Designing a Minibinder for Very Short Patch Repair Endonuclease

The target is very short patch repair endonuclease from Gammaproteobacteria.

Target sequence: MADNHNSETRSRNMRAIKSSDTSIEKKVEKIIQGLGVSYRKQVADLPGKPDFVIDEYKAILFVHGCFWHGHKCYMFNPPATRREFWLKKIKYNINRDNAVINTLLDLDWKILIIWGCSLNGKYKLSDRDLSERIEEWLCEDYLCVEIDYKGIHQVYF

Starting binder, the first template: QKFESPKEMLEYFMNNGDEGITFHELMEIVLEFLPEDDFESIVKLLNAIKDEDLREQIKDEVKDFLKDFQ

The predicted pose of the binder on its target:
Amino acid sequence: MADNHNSETRSRNMRAIKSSDTSIEKKVEKIIQGLGVSYRKQVADLPGKPDFVIDEYKAILFVHGCFWHGHKCYMFNPPATRREFWLKKIKYNINRDNAVINTLLDLDWKILIIWGCSLNGKYKLSDRDLSERIEEWLCEDYLCVEIDYKGIHQVYF
Amino acid sequence: QKFESPKEMLEYFMNNGDEGITFHELMEIVLEFLPEDDFESIVKLLNAIKDEDLREQIKDEVKDFLKDFQ
């Protein structure tokens, strides 16, 4: 009785996990709150369901894990196991991300992509550094930038 | 170290600990269990990771997979 119940509980907990924010999303939310701007979360009616929208600046933030979004950094290696299967899924995500960004730029949104390597891991940026880079992006006319463990970079089209 | 199955890899990790194991090595284990919906084995893996930052990184990747591909 107890063994079957514990297994079912763990299975339910794993399925329920998909409905909660990632740790990196929660970290970015705290930083945005510290900047004192008004924002919306998980905005489903915009392309790509942005993690955060700051309407005052017409600004969109995406918080991306480096593995599933194929970020070319130390956190991403092409999978060895079932390589074709997993690379197809990762490539689909990359192509979708690019299409979403182009659509939002065409609608005059400014976009920031914050990569997981800047938020977690050995080389993560400090909260102060992240806050300064996000504020810099909000206040300048940079249309599309990314923040990774090396800092802030413009994305060219 | 070569293994005959994903369960054998998990058992090796659980018996030998997470000292020196990398994010990439852990993701290879996760990638073996996800197509089979073997979340029991994934929970066992997560519970065996003692490095809190690494555990949260792996947990985030599992959350992202479930959100993006389920």
């Amino acid at each position: 009785m107890a063994d079957n119940h514990n297994s079912e509980t763990r299975s339910r907990n794993m399925r329920a996990i998909k409905s909660s924010d990632t740790s990196i999303e929660k970290k970015v939310e705290k930083i945005i709150q510290g900047l004192g701007v008004s924002y919306r979360k998980q905005v489903a009616d915009l392309p790509g369901k942005p993690d955060f929208v700051i309407d005052e600046y017409k600004a969109i933030l995406f918080v991306h894990g480096c593995f599933w979004h194929g970020h070319k950094c130390y956190m991403f290696n092409p999978p060895a196991t079932r390589r074709e299967f997993w690379l197809k899924k990762i490539k689909y995500n990359i192509n979708r991300d690019n299409a979403v960004i182009n659509t939002l730029l065409d609608l005059d949104w400014k976009i920031l992509i914050i990569w997981g390597c800047s938020l977690n891991g050995k080389y993560k940026l400090s909260d102060r550094d992240l806050s300064e880079r996000i504020e810099e992006w909000l206040c300048e006319d940079y249309l599309c930038v990314e923040i990774d463990y090396k800092g802030i970079h413009q994305v060219y089209f | 170290q070569k293994f005959e199955s994903p369960k054998e890899m998990l058992e090796y990790f659980m018996n030998n600990g997470d000292e020196g194991i990398t994010f990439h090595e852990l993701m290879e284990i996760v990638l073996e269990f996800l197509p089979e919906d073997d979340f029991e084995s994934i929970v066992k893996l997560l519970n065996a990771i003692k490095d809190e930052d690494l555990r949260e990184q792996i947990k985030d990747e599992v959350k992202d997979f479930l959100k993006d591909f389920q």

All structures and binding changes described here are computed predictions, not measurements.

The first mutant carries L34F. In the binder's second helix, L34 rests against target W68 and W86. Predicted binding is down relative to the template. F34 retains only W86, suggesting that a rigid ring fits this tryptophan pair less well than leucine.

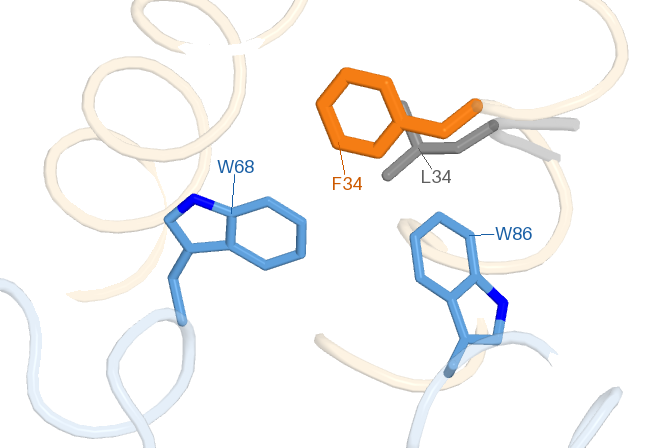
L34F beside target W68 and W86, with the old side chain gray, the new one orange and target residues blue. Each close-up shows one of several predicted models, with close polar atoms joined by dashes; the text follows the consensus of the predictions, so the two can differ.

The next mutant combines M27L, Q57H and E61G. M27 touches target F67; in the fourth helix, Q57 meets target N120 and E61 lies against target F67 and W68. Recognition of the target is expected to deteriorate. L27 keeps its partner, H57 moves to target M75, and G61 holds only a backbone hydrogen bond to W68. Glycine may cost packing and helix stability, but its effect is not isolated.

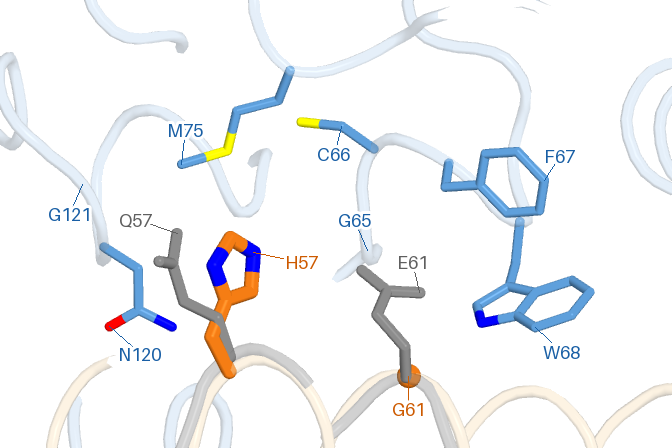
E61G and Q57H with target F67, W68, M75 and N120.

E61W replaces that same glutamate beside target F67 and W68. The likely result is a large loss in predicted affinity. W61 keeps both partners, but the binder loses contacts elsewhere with target M75, T81 and N120. Accommodating the bulky indole may disturb the wider interface.

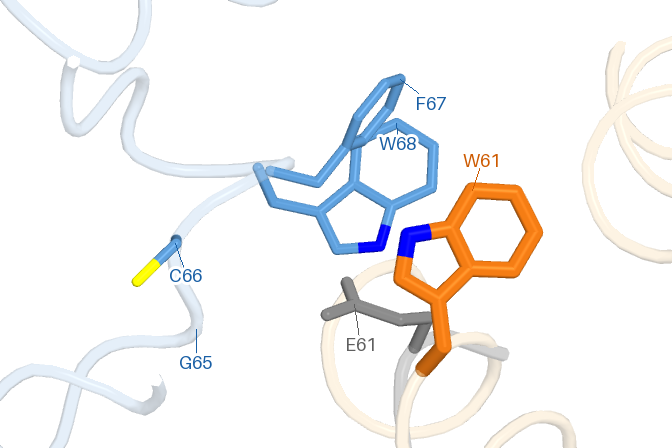
E61W with target G65, C66, F67 and W68.

L31F alters a second-helix leucine nestled among target F67, W68, P79, T81 and W86. The prediction is that it sharply reduces binding. F31 loses W68 and T81, and binder L34 and E61 also stop packing against W68. The ring is probably too large for this pocket.

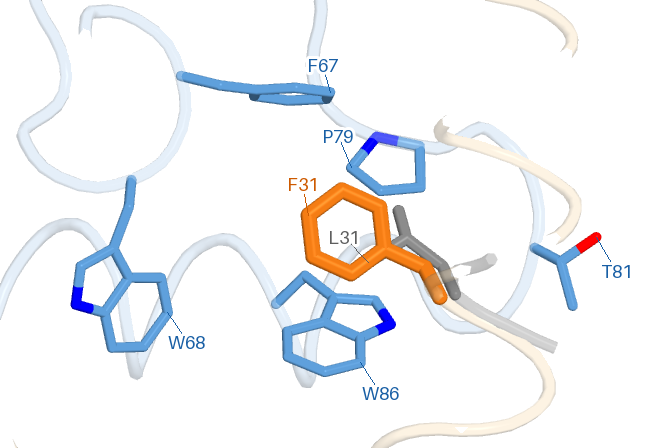
L31F among target F67, W68, P79, T81 and W86.

L31K puts lysine into the same largely nonpolar pocket. Modelled binding is far down against the template. No reliable bound arrangement emerges, so the new contacts are unknown, though burying a charge there would plausibly be costly.

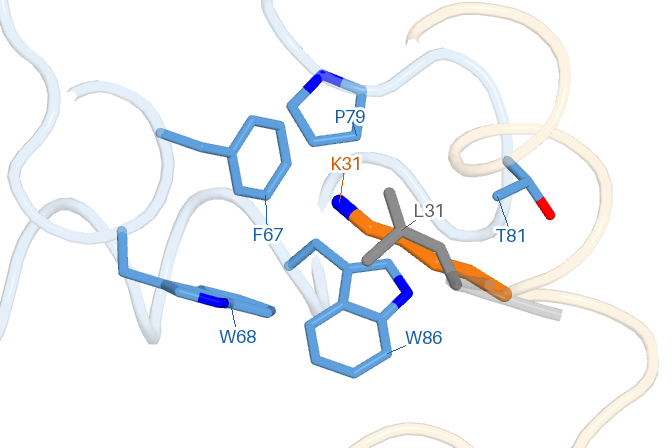
L31K laid onto the template's pose, with target F67, W68, P79, T81 and W86.

F69M changes a residue near the binder's C terminus that touches target W68, K89 and N93. Recognition is predicted to continue unaltered. M69 makes no lasting target contact, which suggests that the ring's contacts add little. The starting design remains the template.

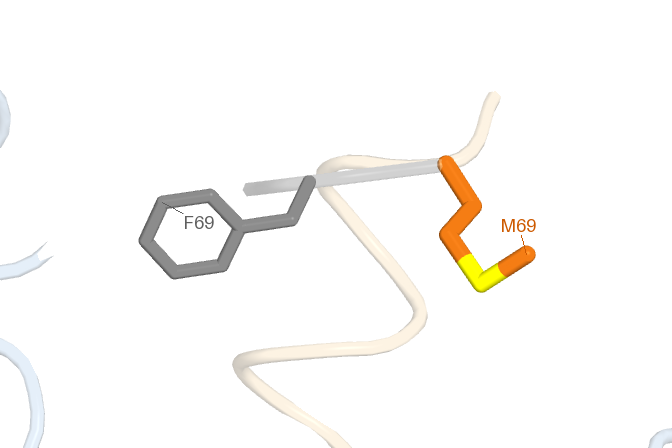
F69M, with the old binder laid onto the new pose.

P35A replaces a second-helix proline lying against target R82 and W86. The model points to a gain in affinity. A35 touches only R82, while binder E32 gains a salt bridge to that arginine. Alanine restores a backbone amide hydrogen and may let the helix settle more favorably. This mutant becomes the template.

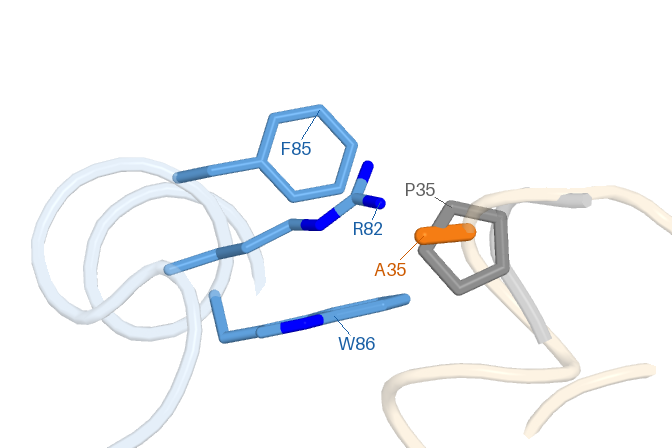
P35A with target R82, F85 and W86.

L66I changes a fourth-helix leucine that now contacts target I17 and K18. It is predicted to do little to binding. I66 keeps both and adds target M14, so either isomer seems to fit. Like every neutral mutant here, it is not carried forward.

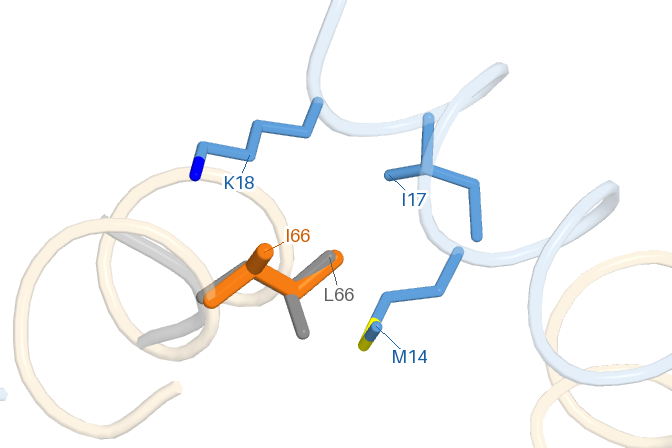
L66I with target M14, I17 and K18.

E61F removes a glutamate that, in this template, touches target G65, F67 and W68 and hydrogen-bonds to the backbone of target C66 and F67. Computed binding is flat. F61 gives up G65 and those two bonds but stays against F67 and W68, where aromatic packing may compensate. The contrast with tryptophan could reflect the smaller ring or the changed template.

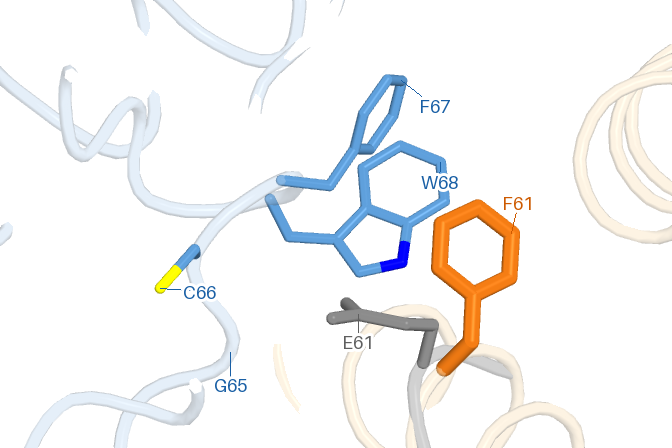
E61F with target G65, C66, F67 and W68.

D68T replaces a fourth-helix aspartate that hydrogen-bonds to target H69 and N93 and pairs with target R96. Recognition is expected to stay as it is. T68 merely rests against N93. The lost polar interactions may barely have repaid the cost of shedding water.

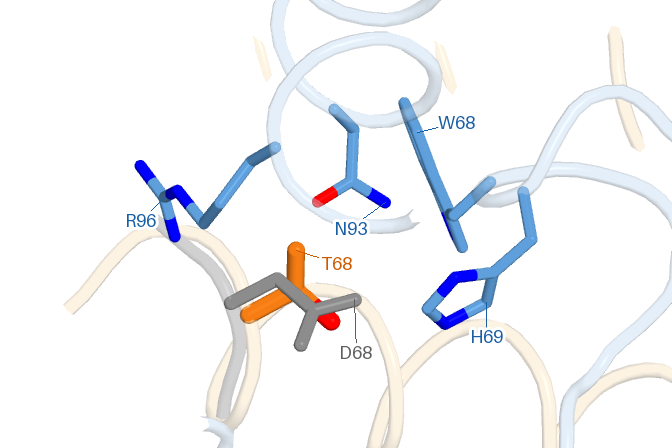
D68T with target H69, N93 and R96.

F23M alters the second helix where it leans on target M75. Predicted affinity shows no real difference. M23 has no persistent target partner, implying that this contact is dispensable.

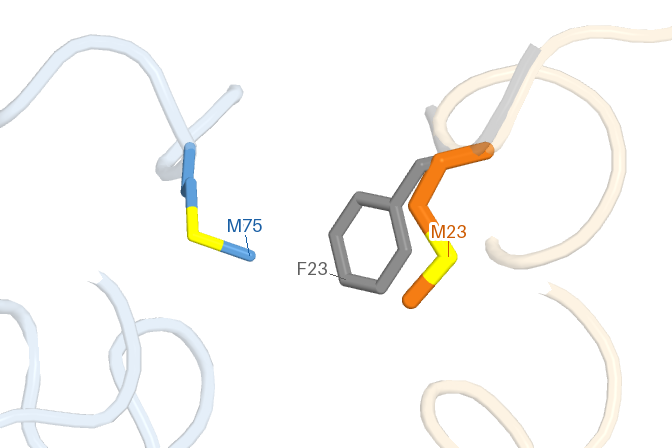
F23M beside target M75.

Another mutant combines F23Y, Q57M and K63Q. F23 touches target M75 and Q57 target N120, while K63 lies against target I17 and T22 and hydrogen-bonds to target S20 and D21. The combination is predicted to enhance binding. Y23 keeps M75, and M57 spans target M75, N120 and G121. Q63 retains the lysine's packing and hydrogen-bonds to the backbone of I17 and S20. Methionine's flexible nonpolar chain and glutamine's neutral amide may suit these surfaces, although no substitution can be credited alone. All three enter the template.

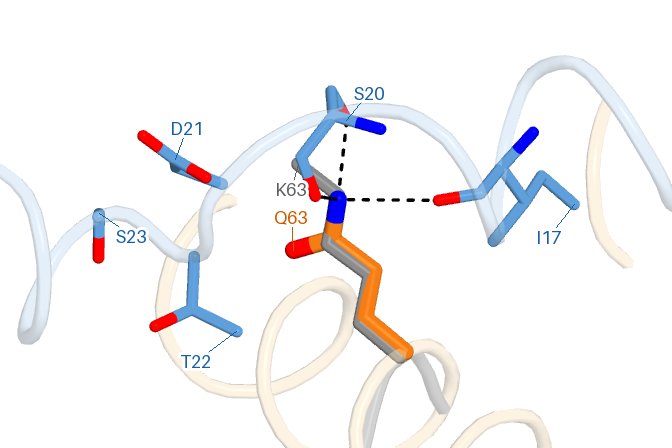
K63Q with target I17, S20, D21 and T22.

F3Y adds a hydroxyl to a binder loop residue with no sustained target contact. Predicted binding is level with the template. Y3 also stays off the interface, which probably explains the result.

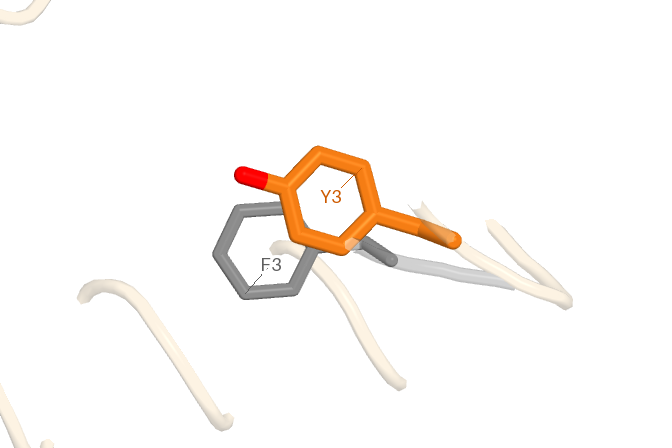
F3Y in the binder.

Q70V changes the binder's terminal residue, which grazes target M14 and K18. Modelled recognition continues unaltered. V70 only brushes M14, apparently too lightly to matter.

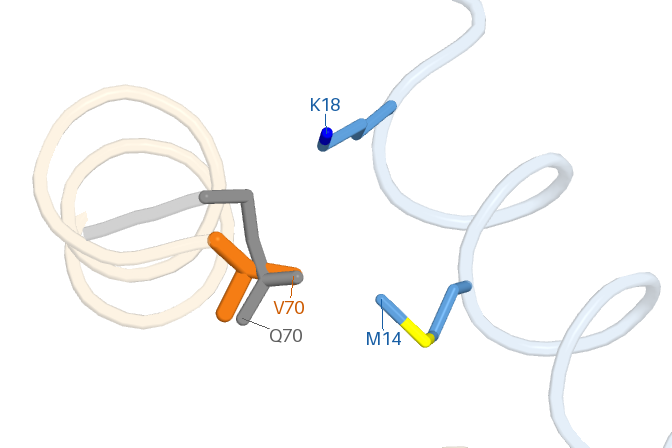
Q70V with target M14 and K18.

M27K, E61F and F65Y come together. M27 touches target F67, E61 engages target G65 through W68, and F65 lies against target W68 and W86. The model suggests no real difference in affinity. K27 trades its packing for a hydrogen bond to the backbone of target M75, F61 keeps F67 and W68, and Y65 adds target K89. Several contacts with target T81 disappear, so gains and losses may cancel.

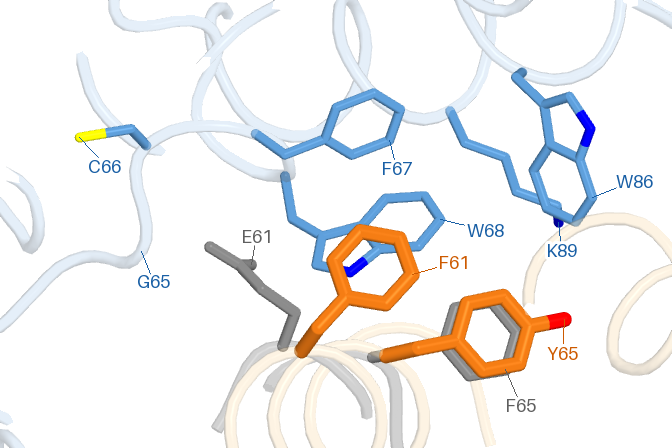
E61F and F65Y with target F67, W68, W86 and K89.

The next mutant carries K59L, D60S and Q70V. K59 has no regular target partner, D60 sits against target T22 and S23 and hydrogen-bonds to S23 and the target I24 backbone, and Q70 grazes target M14 and K18. The predicted effect on binding is negligible. S60 bonds to target N120 instead, L59 brushes target I17, and V70 meets M14. These contacts, with a new salt bridge from binder D53 to target K124, may offset the aspartate's lost bonds.

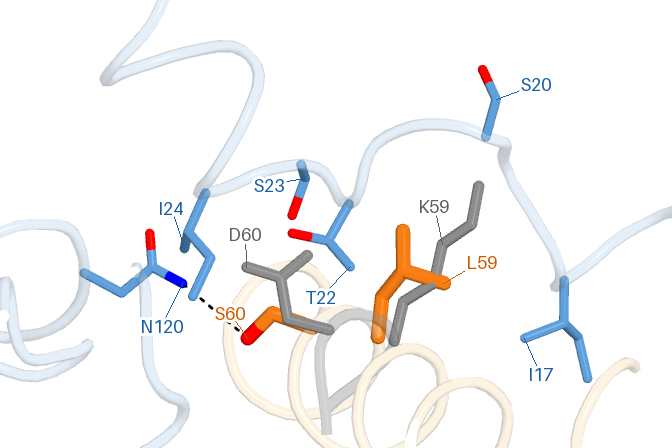
D60S and K59L with target I17, T22, S23, I24 and N120.

F65Y alone modifies the fourth-helix ring beside target W68 and W86. Computed binding is flat against the template. Y65 keeps both tryptophans, so the hydroxyl seems tolerated without adding anything.

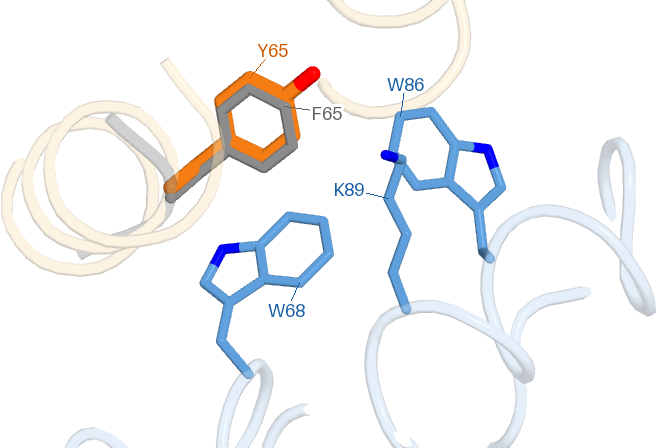
F65Y with target W68, W86 and K89.

L66I returns on the present template, where the leucine still touches target I17 and K18. Recognition is expected to hold steady. I66 again adds target M14, and binder Q70 gains a hydrogen bond to target R10, but these contacts near the chain end appear to be worth little.

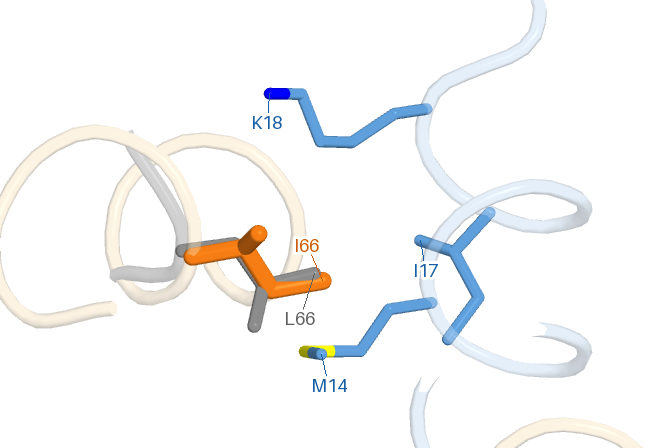
L66I beside target M14, I17 and K18.

E28D, D37E and F69N are made together. In the second helix, E28 hydrogen-bonds to the backbone of target A80 and T81; loop residue D37 grazes target R10; and F69 touches target W68, K89 and N93. The mutant is predicted to reduce binding and is set aside. D28 reaches only A80, and binder L31 and E32 lose their packing against T81. E37 still grazes R10, while N69 only skims K89. Since F69M is neutral, the shorter acid at position 28 is a plausible cause, though it is not tested alone.

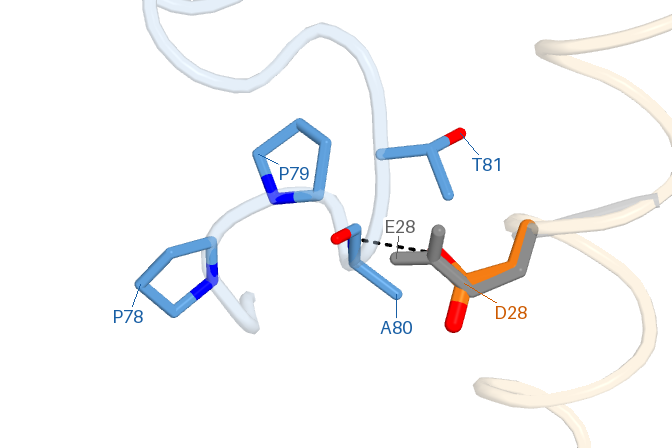
E28D with target P78, P79, A80 and T81.

The best design overall therefore carries F23Y, P35A, Q57M and K63Q. It is predicted to bind better than the starting design, and its interface is modelled with confidence.

Final binder: QKFESPKEMLEYFMNNGDEGITYHELMEIVLEFLAEDDFESIVKLLNAIKDEDLREMIKDEVQDFLKDFQ

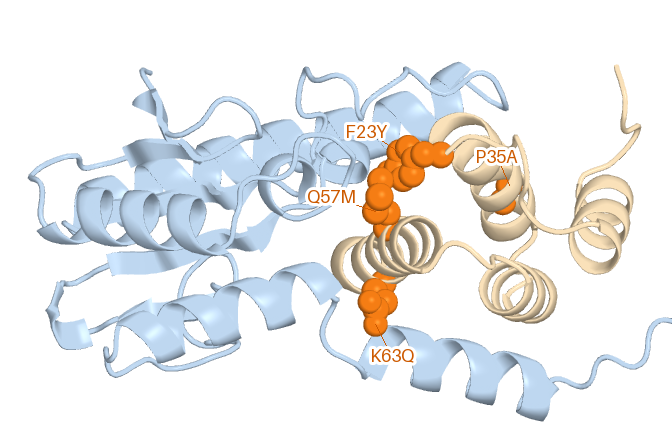
The final complex, with the target pale blue, the binder pale orange and side chains that differ from the start as orange spheres.

The predictions favor a binder whose second and fourth helices cover target F67, W68 and W86 with closely fitting side chains: leucine at binder positions 31 and 34, and phenylalanine or tyrosine at 65. Glutamate or phenylalanine serves at 61. Around this core, they favor alanine over proline at 35, the combination of Y23, M57 and Q63, and, more tentatively, a glutamate at 28 long enough to reach the backbone of both target A80 and T81.

They disfavor phenylalanine at binder position 31 or 34, lysine at 31, and tryptophan or possibly glycine at 61. Binder positions 3, 66, 68, 69 and 70 tolerate the single substitutions tried, so fit around the target's aromatic patch appears to matter more than extra contacts at the edge.